# Editing a nanobody against a putative restriction endonuclease

The target is a bacterial putative restriction endonuclease domain-containing protein, and the binder is a 120-residue nanobody.

Target sequence: MNAPLPPTARMTVQEFLDWSARQPETERYELVDGRVVAMTRDSVKHNRAKSAVYRALYDAIQSAPVPCEVFIDGVGVRVGERTVRIPDVVVHCGAEPDPDALLIDTPVIVVEVVSPSSEREDRETKLVDYFALPSVAHYLIVAGTQGAVVHHRRTGEATIDTRILRDGEIVLDPPGLTVSVEALLGPAAAPGAKEIN

Starting nanobody: DVQLVESGGGLVQAGGSLRLSCAASGFTVSDSTMYWGRQAPGKGREWVSGIWKAFGLIAYASSVKGRFTISRDNAKNTLYLQMNNLKPEDTALYYCAKTFRDGGSHFLYWGQGTQVTVSS

Numbering is sequential along each chain and follows no antibody scheme. Every structure and binding outcome here is computed, with no measurement behind it.

## The site

The site combines target strand residues, including R154, V171 and G176 to T178, with proline-rich loops around P65, P134 and P174 and a loop through G94.

In the starting binder, CDR1 residues T33 and Y35 hydrogen-bond to target D173 and the target P175 backbone, respectively. In CDR2, W52, F55 and L57 lie across target S135, R154, P174 and P175. In CDR3, R101 and H106 reach the strands around target V171 and T178, while L108 meets target P65. The binder's framework contributes W47 and Y60. This design is the first running best.

## Design 1: T33L/L57T

Per the model, binding moves downward after T33L/L57T. Leucine cannot make T33's hydrogen bond to target D173, and threonine offers less nonpolar surface than L57 sets against target S135. Either could matter, but the design has no reliable pose in which to check.

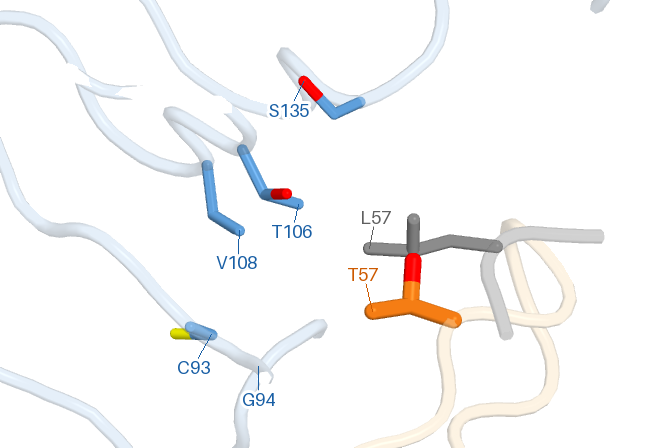
L57T near target V108 and S135, with the old side chain gray, the new one orange and target residues blue. Throughout, dashed lines are the polar contacts of just the one model drawn; a bond that most other predictions lack is treated as absent in the text.

## Design 2: F55G/H106F

F55G/H106F is predicted to weaken binding. Glycine removes the ring resting on target R154 and P174, while phenylalanine lacks the ring nitrogens available to H106 for its hydrogen bonds to target L177 and T178. The new pose is uncertain, and this pair alone cannot separate the effects.

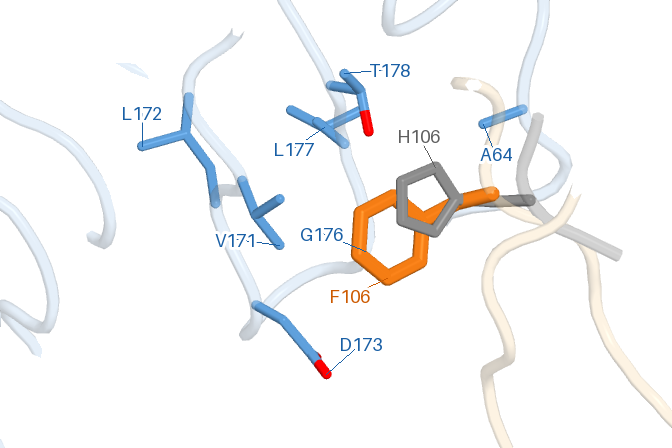
H106F beside target V171, G176, L177 and T178.

## Design 3: L108I

The computed effect of L108I on binding is negative. L108 lies against target P65. Isoleucine is similarly hydrophobic but branches closer to the backbone, so shape may matter here, although the model cannot place this design with confidence.

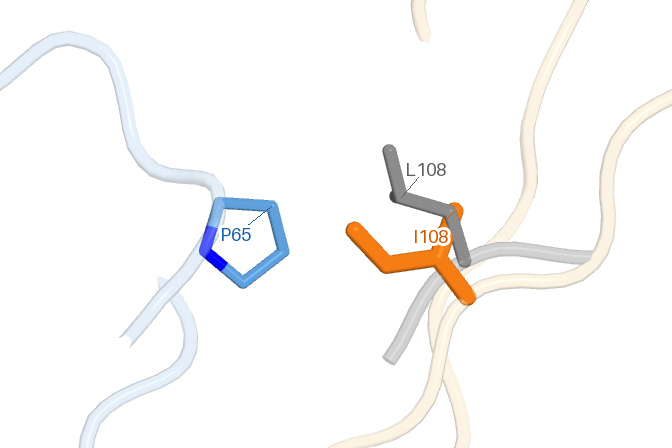
L108I near target P65, with the variant laid onto the earlier design's pose.

## Design 4: F55M/L57T

With F55M/L57T, the binder is expected to hold the target more loosely. A flexible chain replaces the ring on target R154 and P174, and a shorter, polar residue replaces the leucine on target S135. CDR2 packing may suffer, but the new contacts are unresolved.

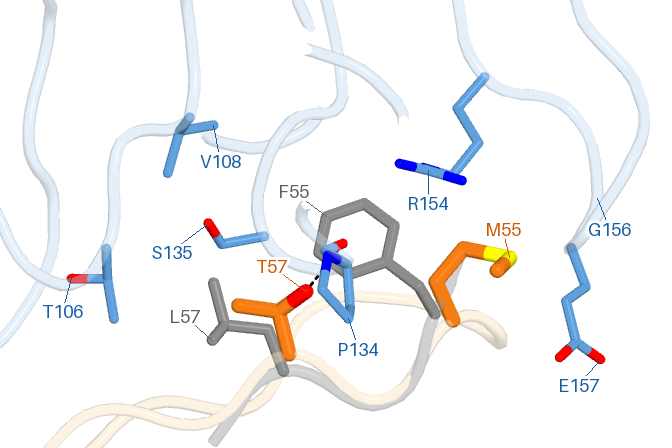
F55M/L57T near target P134, S135 and R154.

## Design 5: T33R/F55Y

In this model, T33R/F55Y appears to leave the binder worse at binding. A long cation replaces the small hydrogen-bond partner of target D173, and the ring against target R154 and P174 gains a hydroxyl. Either might crowd the interface, though no dependable pose shows this.

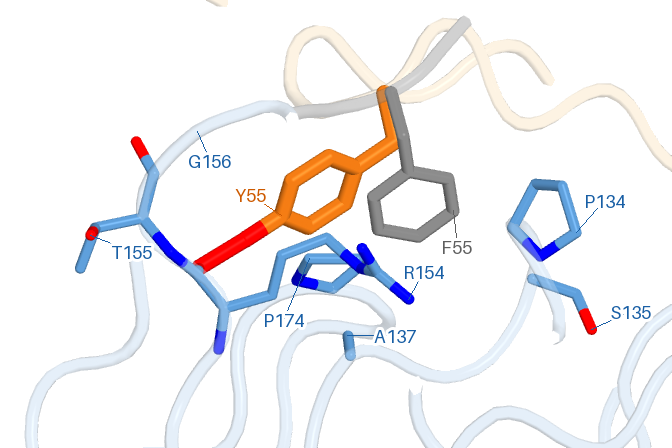
F55Y near target A137, R154 and P174.

## Design 6: F55I

Modelled binding falls after F55I, so the start remains the running best. The new contacts are uncertain, but a short, branched side chain plausibly covers target R154 and P174 less well than phenylalanine does.

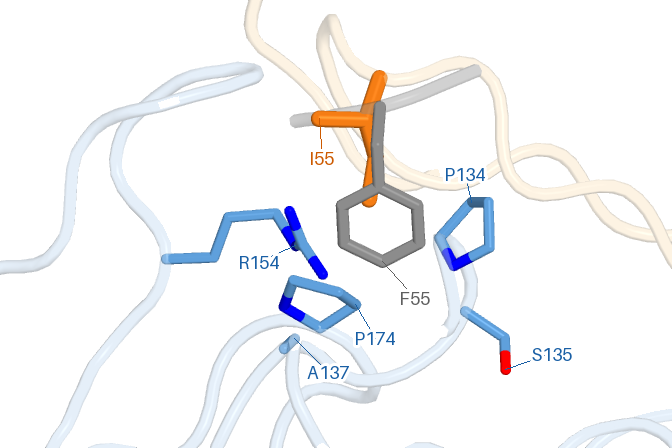
F55I beside target A137, R154 and P174.

## Design 7: H106F

H106F alone is predicted to strengthen binding greatly, and it becomes the running best. H106 touches target G176 and L177 and hydrogen-bonds to target L177 and T178. F106 gives up those bonds and extends the packing to target V171 and D173, suggesting that this patch prefers a nonpolar ring.

Elsewhere, binder W52 meets target C93, and the binder's G104 backbone bonds to target T178. Binder T33 and Y35 lose their original hydrogen bonds, and R101 loses a salt bridge to target E169. Comparison with design 2 now points to F55G as the liability there.

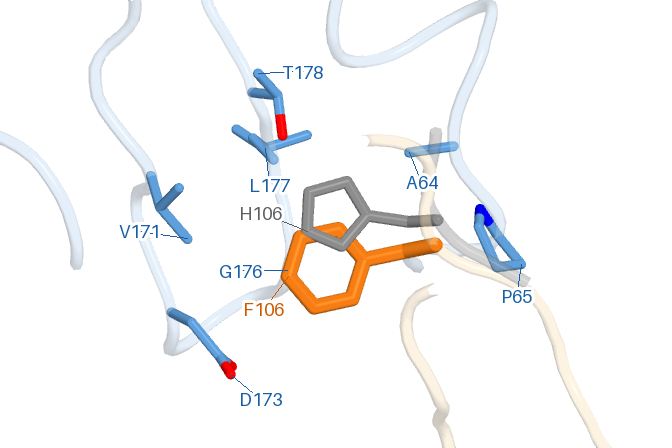
H106F among target V171, D173, G176 and L177.

## Design 8: T99R/R101L

The predicted effect of T99R/R101L is positive, and both CDR3 edits enter the running best. T99 has no stable contact, whereas R99 forms a salt bridge with target D173 and a hydrogen bond to the target P175 backbone. R101 only grazes target V171 and T178, and L101 makes no lasting contact.

Binder L57 gains target P174, while binder K53 loses its salt bridge to target D173 and W52 leaves target C93. The new charge pair is a plausible source of the gain, but neither edit is tested alone.

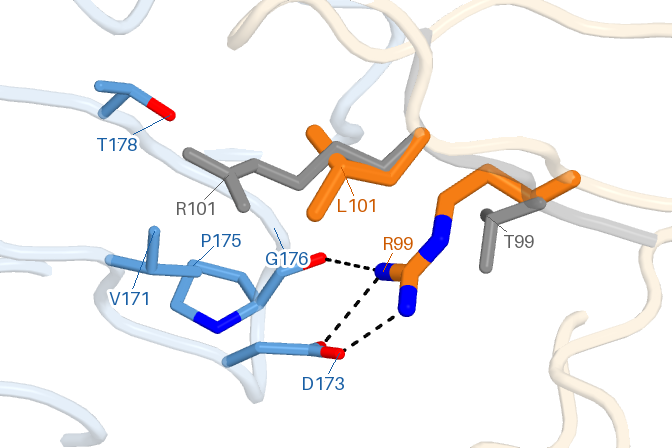
T99R/R101L near target V171, D173 and P175.

## Design 9: R99F/G104Q

Carrying R99F/G104Q, the binder is expected to bind far more loosely. Phenylalanine cannot reproduce R99's polar contacts with target D173 and P175. Glutamine may also restrict the backbone shape that lets G104 bond to target T178. No trustworthy pose distinguishes these explanations.

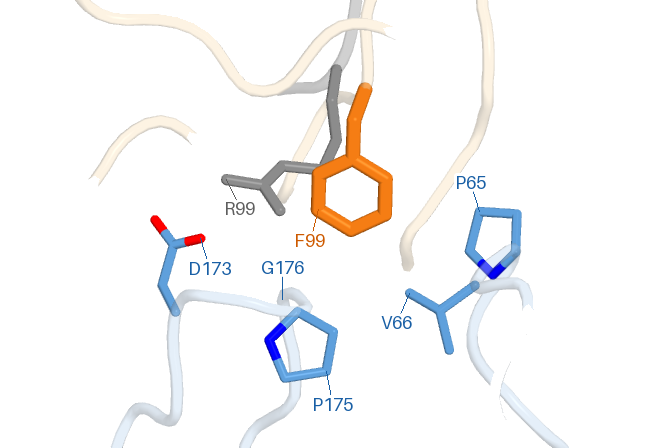
R99F near target P65, D173 and P175.

## Design 10: F106W/L108M

In this model, F106W/L108M leaves the binder much worse at binding. W106 keeps most of F106's partners and hydrogen-bonds to target T178, but loses target P65, which F106 touches in the running best. M108 only brushes that proline, where L108 sits against it.

Binder L101 gains target V171, but F55 leaves target P174 and G104 loses its bond to target T178. Poorer coverage of the prolines may outweigh the additions.

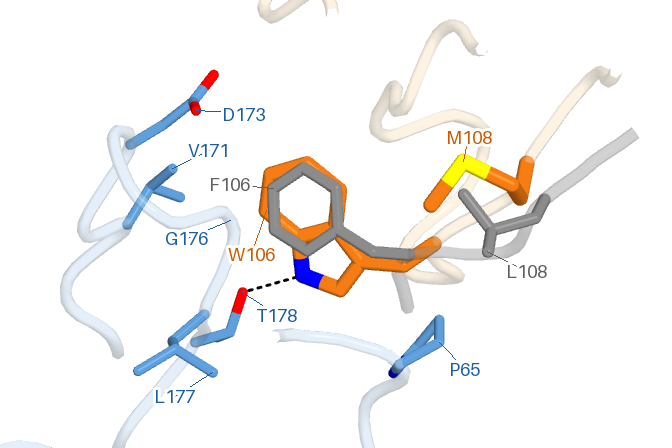
F106W/L108M beside target P65, V171 and T178.

## Design 11: F55G/I58T

Computed binding drops sharply after F55G/I58T. G55 loses all of F55's packing against target R154, T155 and P174, while binder position 58, also in CDR2, makes no persistent contact before or after. The missing ring is the likelier cause, consistent with design 2.

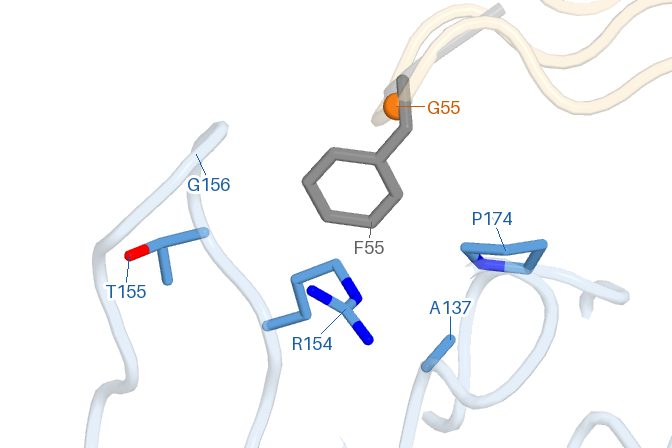
F55G near target R154, T155 and P174.

## Design 12: L57G/L108D

L57G/L108D is predicted to weaken binding severely. Glycine removes the side chain covering target S135 and P174, and aspartate puts a charge where leucine meets target P65. Both sacrifice nonpolar surface, a reasonable explanation given that the new pose is unresolved.

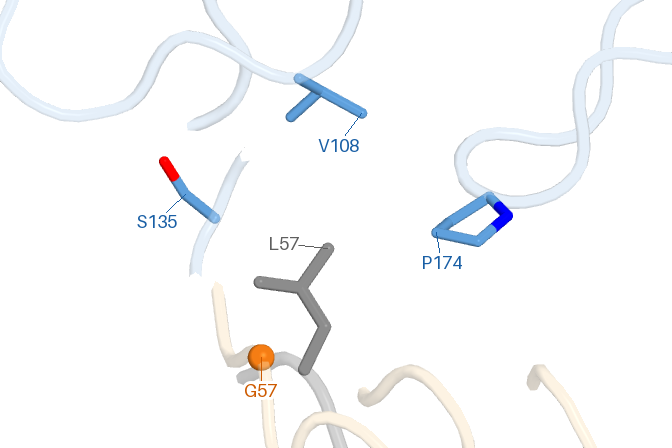
L57G near target V108, S135 and P174.

## Design 13: Y35F/L108D

The modelled effect of Y35F/L108D is strongly negative. In the running best, Y35 hydrogen-bonds to the target P65 backbone. F35 lacks the hydroxyl and loses contact, and D108 only skims the proline that L108 covers.

Binder R99 gains a bond to that backbone but loses its salt bridge to target D173. Binder F106 also leaves target P65, and W47 leaves target G94, so the disturbance seems to spread beyond the edits.

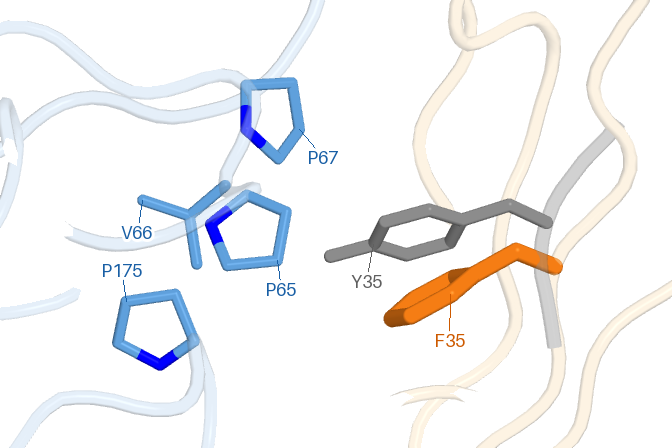
Y35F near target P65, V66, P67 and P175.

## Design 14: A54G/L101R

With A54G/L101R, the binder is predicted to bind more tightly, and this becomes the running best. G54 gives up alanine's faint touch on target P174, while R101 lies against target V171, which L101 does not steadily reach. Binder F55 trades target T155 for A137, and F106 loses target D173. Arginine's reach or a more flexible CDR2 could each explain the gain.

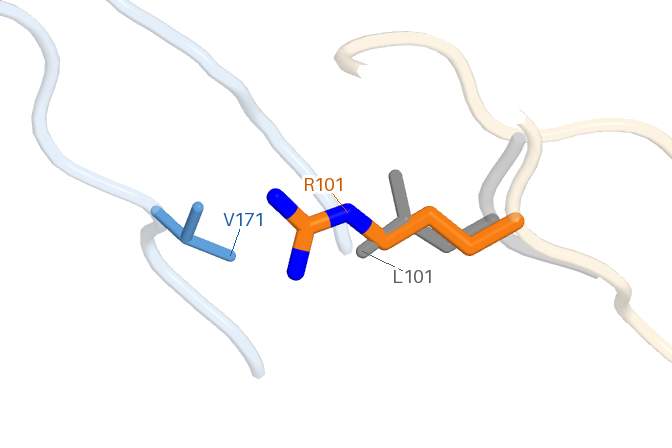
L101R beside target V171.

## Design 15: L57V/F106K

In this model, L57V/F106K appears to make a far poorer binder. Valine shortens the side chain on target S135 and P174, and lysine brings charge to the largely nonpolar patch of target P65, V171, G176 and L177. Burying that charge could be costly, though the model settles on no clear pose.

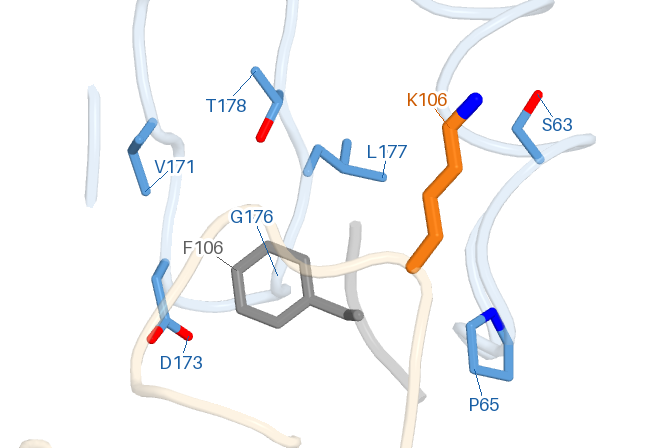
F106K among target P65, V171, G176 and L177.

## Design 16: F55M

Per the model, binding moves neither clearly up nor down after F55M, and the running best keeps F55. Methionine touches the same target residues, A137, R154 and P174, so an aromatic ring appears dispensable. This casts suspicion on L57T in design 4, although the background there differs.

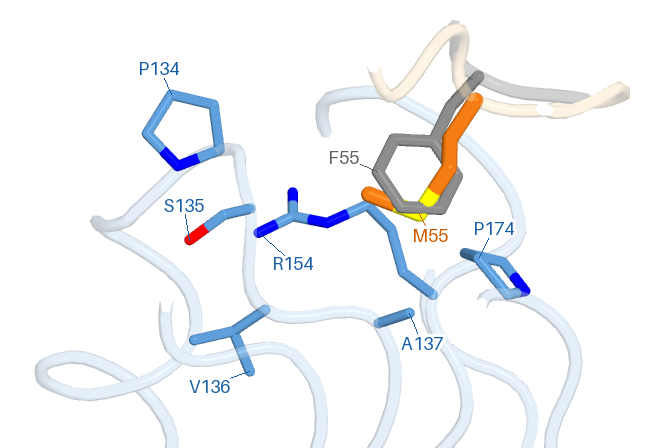
F55M beside target A137, R154 and P174.

## The overall best

Design 14 is the best, with far stronger predicted binding than the start and a confidently modelled interface. Its net edits are A54G/T99R/H106F, since position 101 returns to arginine.

Final nanobody: DVQLVESGGGLVQAGGSLRLSCAASGFTVSDSTMYWGRQAPGKGREWVSGIWKGFGLIAYASSVKGRFTISRDNAKNTLYLQMNNLKPEDTALYYCAKRFRDGGSFFLYWGQGTQVTVSS

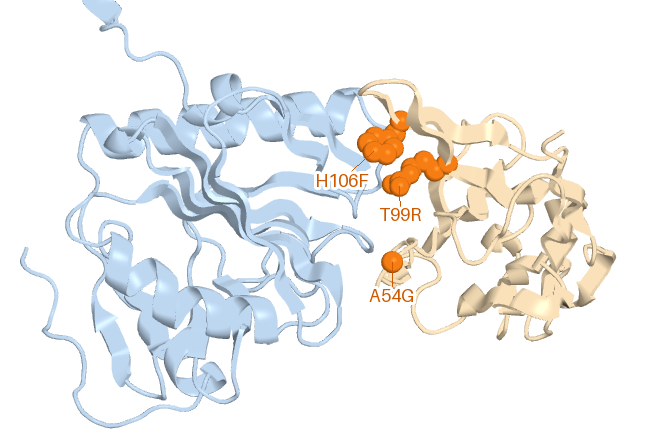
The final complex, with the target pale blue, the binder pale orange and side chains that differ from the start as orange spheres.

## What this target wants

The predictions favor nonpolar cover over the target's prolines and neighboring strands. The clearest preference is phenylalanine at binder position 106. They also favor leucine at 108 against target P65, phenylalanine or methionine at 55 against target R154 and P174, and probably leucine at 57, which is only edited in pairs. Binder W47 and W52 add packing, and Y60 and S62 add hydrogen bonds, but none of these is varied.

Paired edits suggest keeping binder R99 for its salt bridge to target D173, Y35 and G104 for their hydrogen bonds, and R101 together with G54.

The predictions disfavor glycine or isoleucine at binder position 55 and isoleucine at 108. Designs that shorten L57, put lysine at 106 or aspartate at 108, or combine W106 with M108 also fare worse.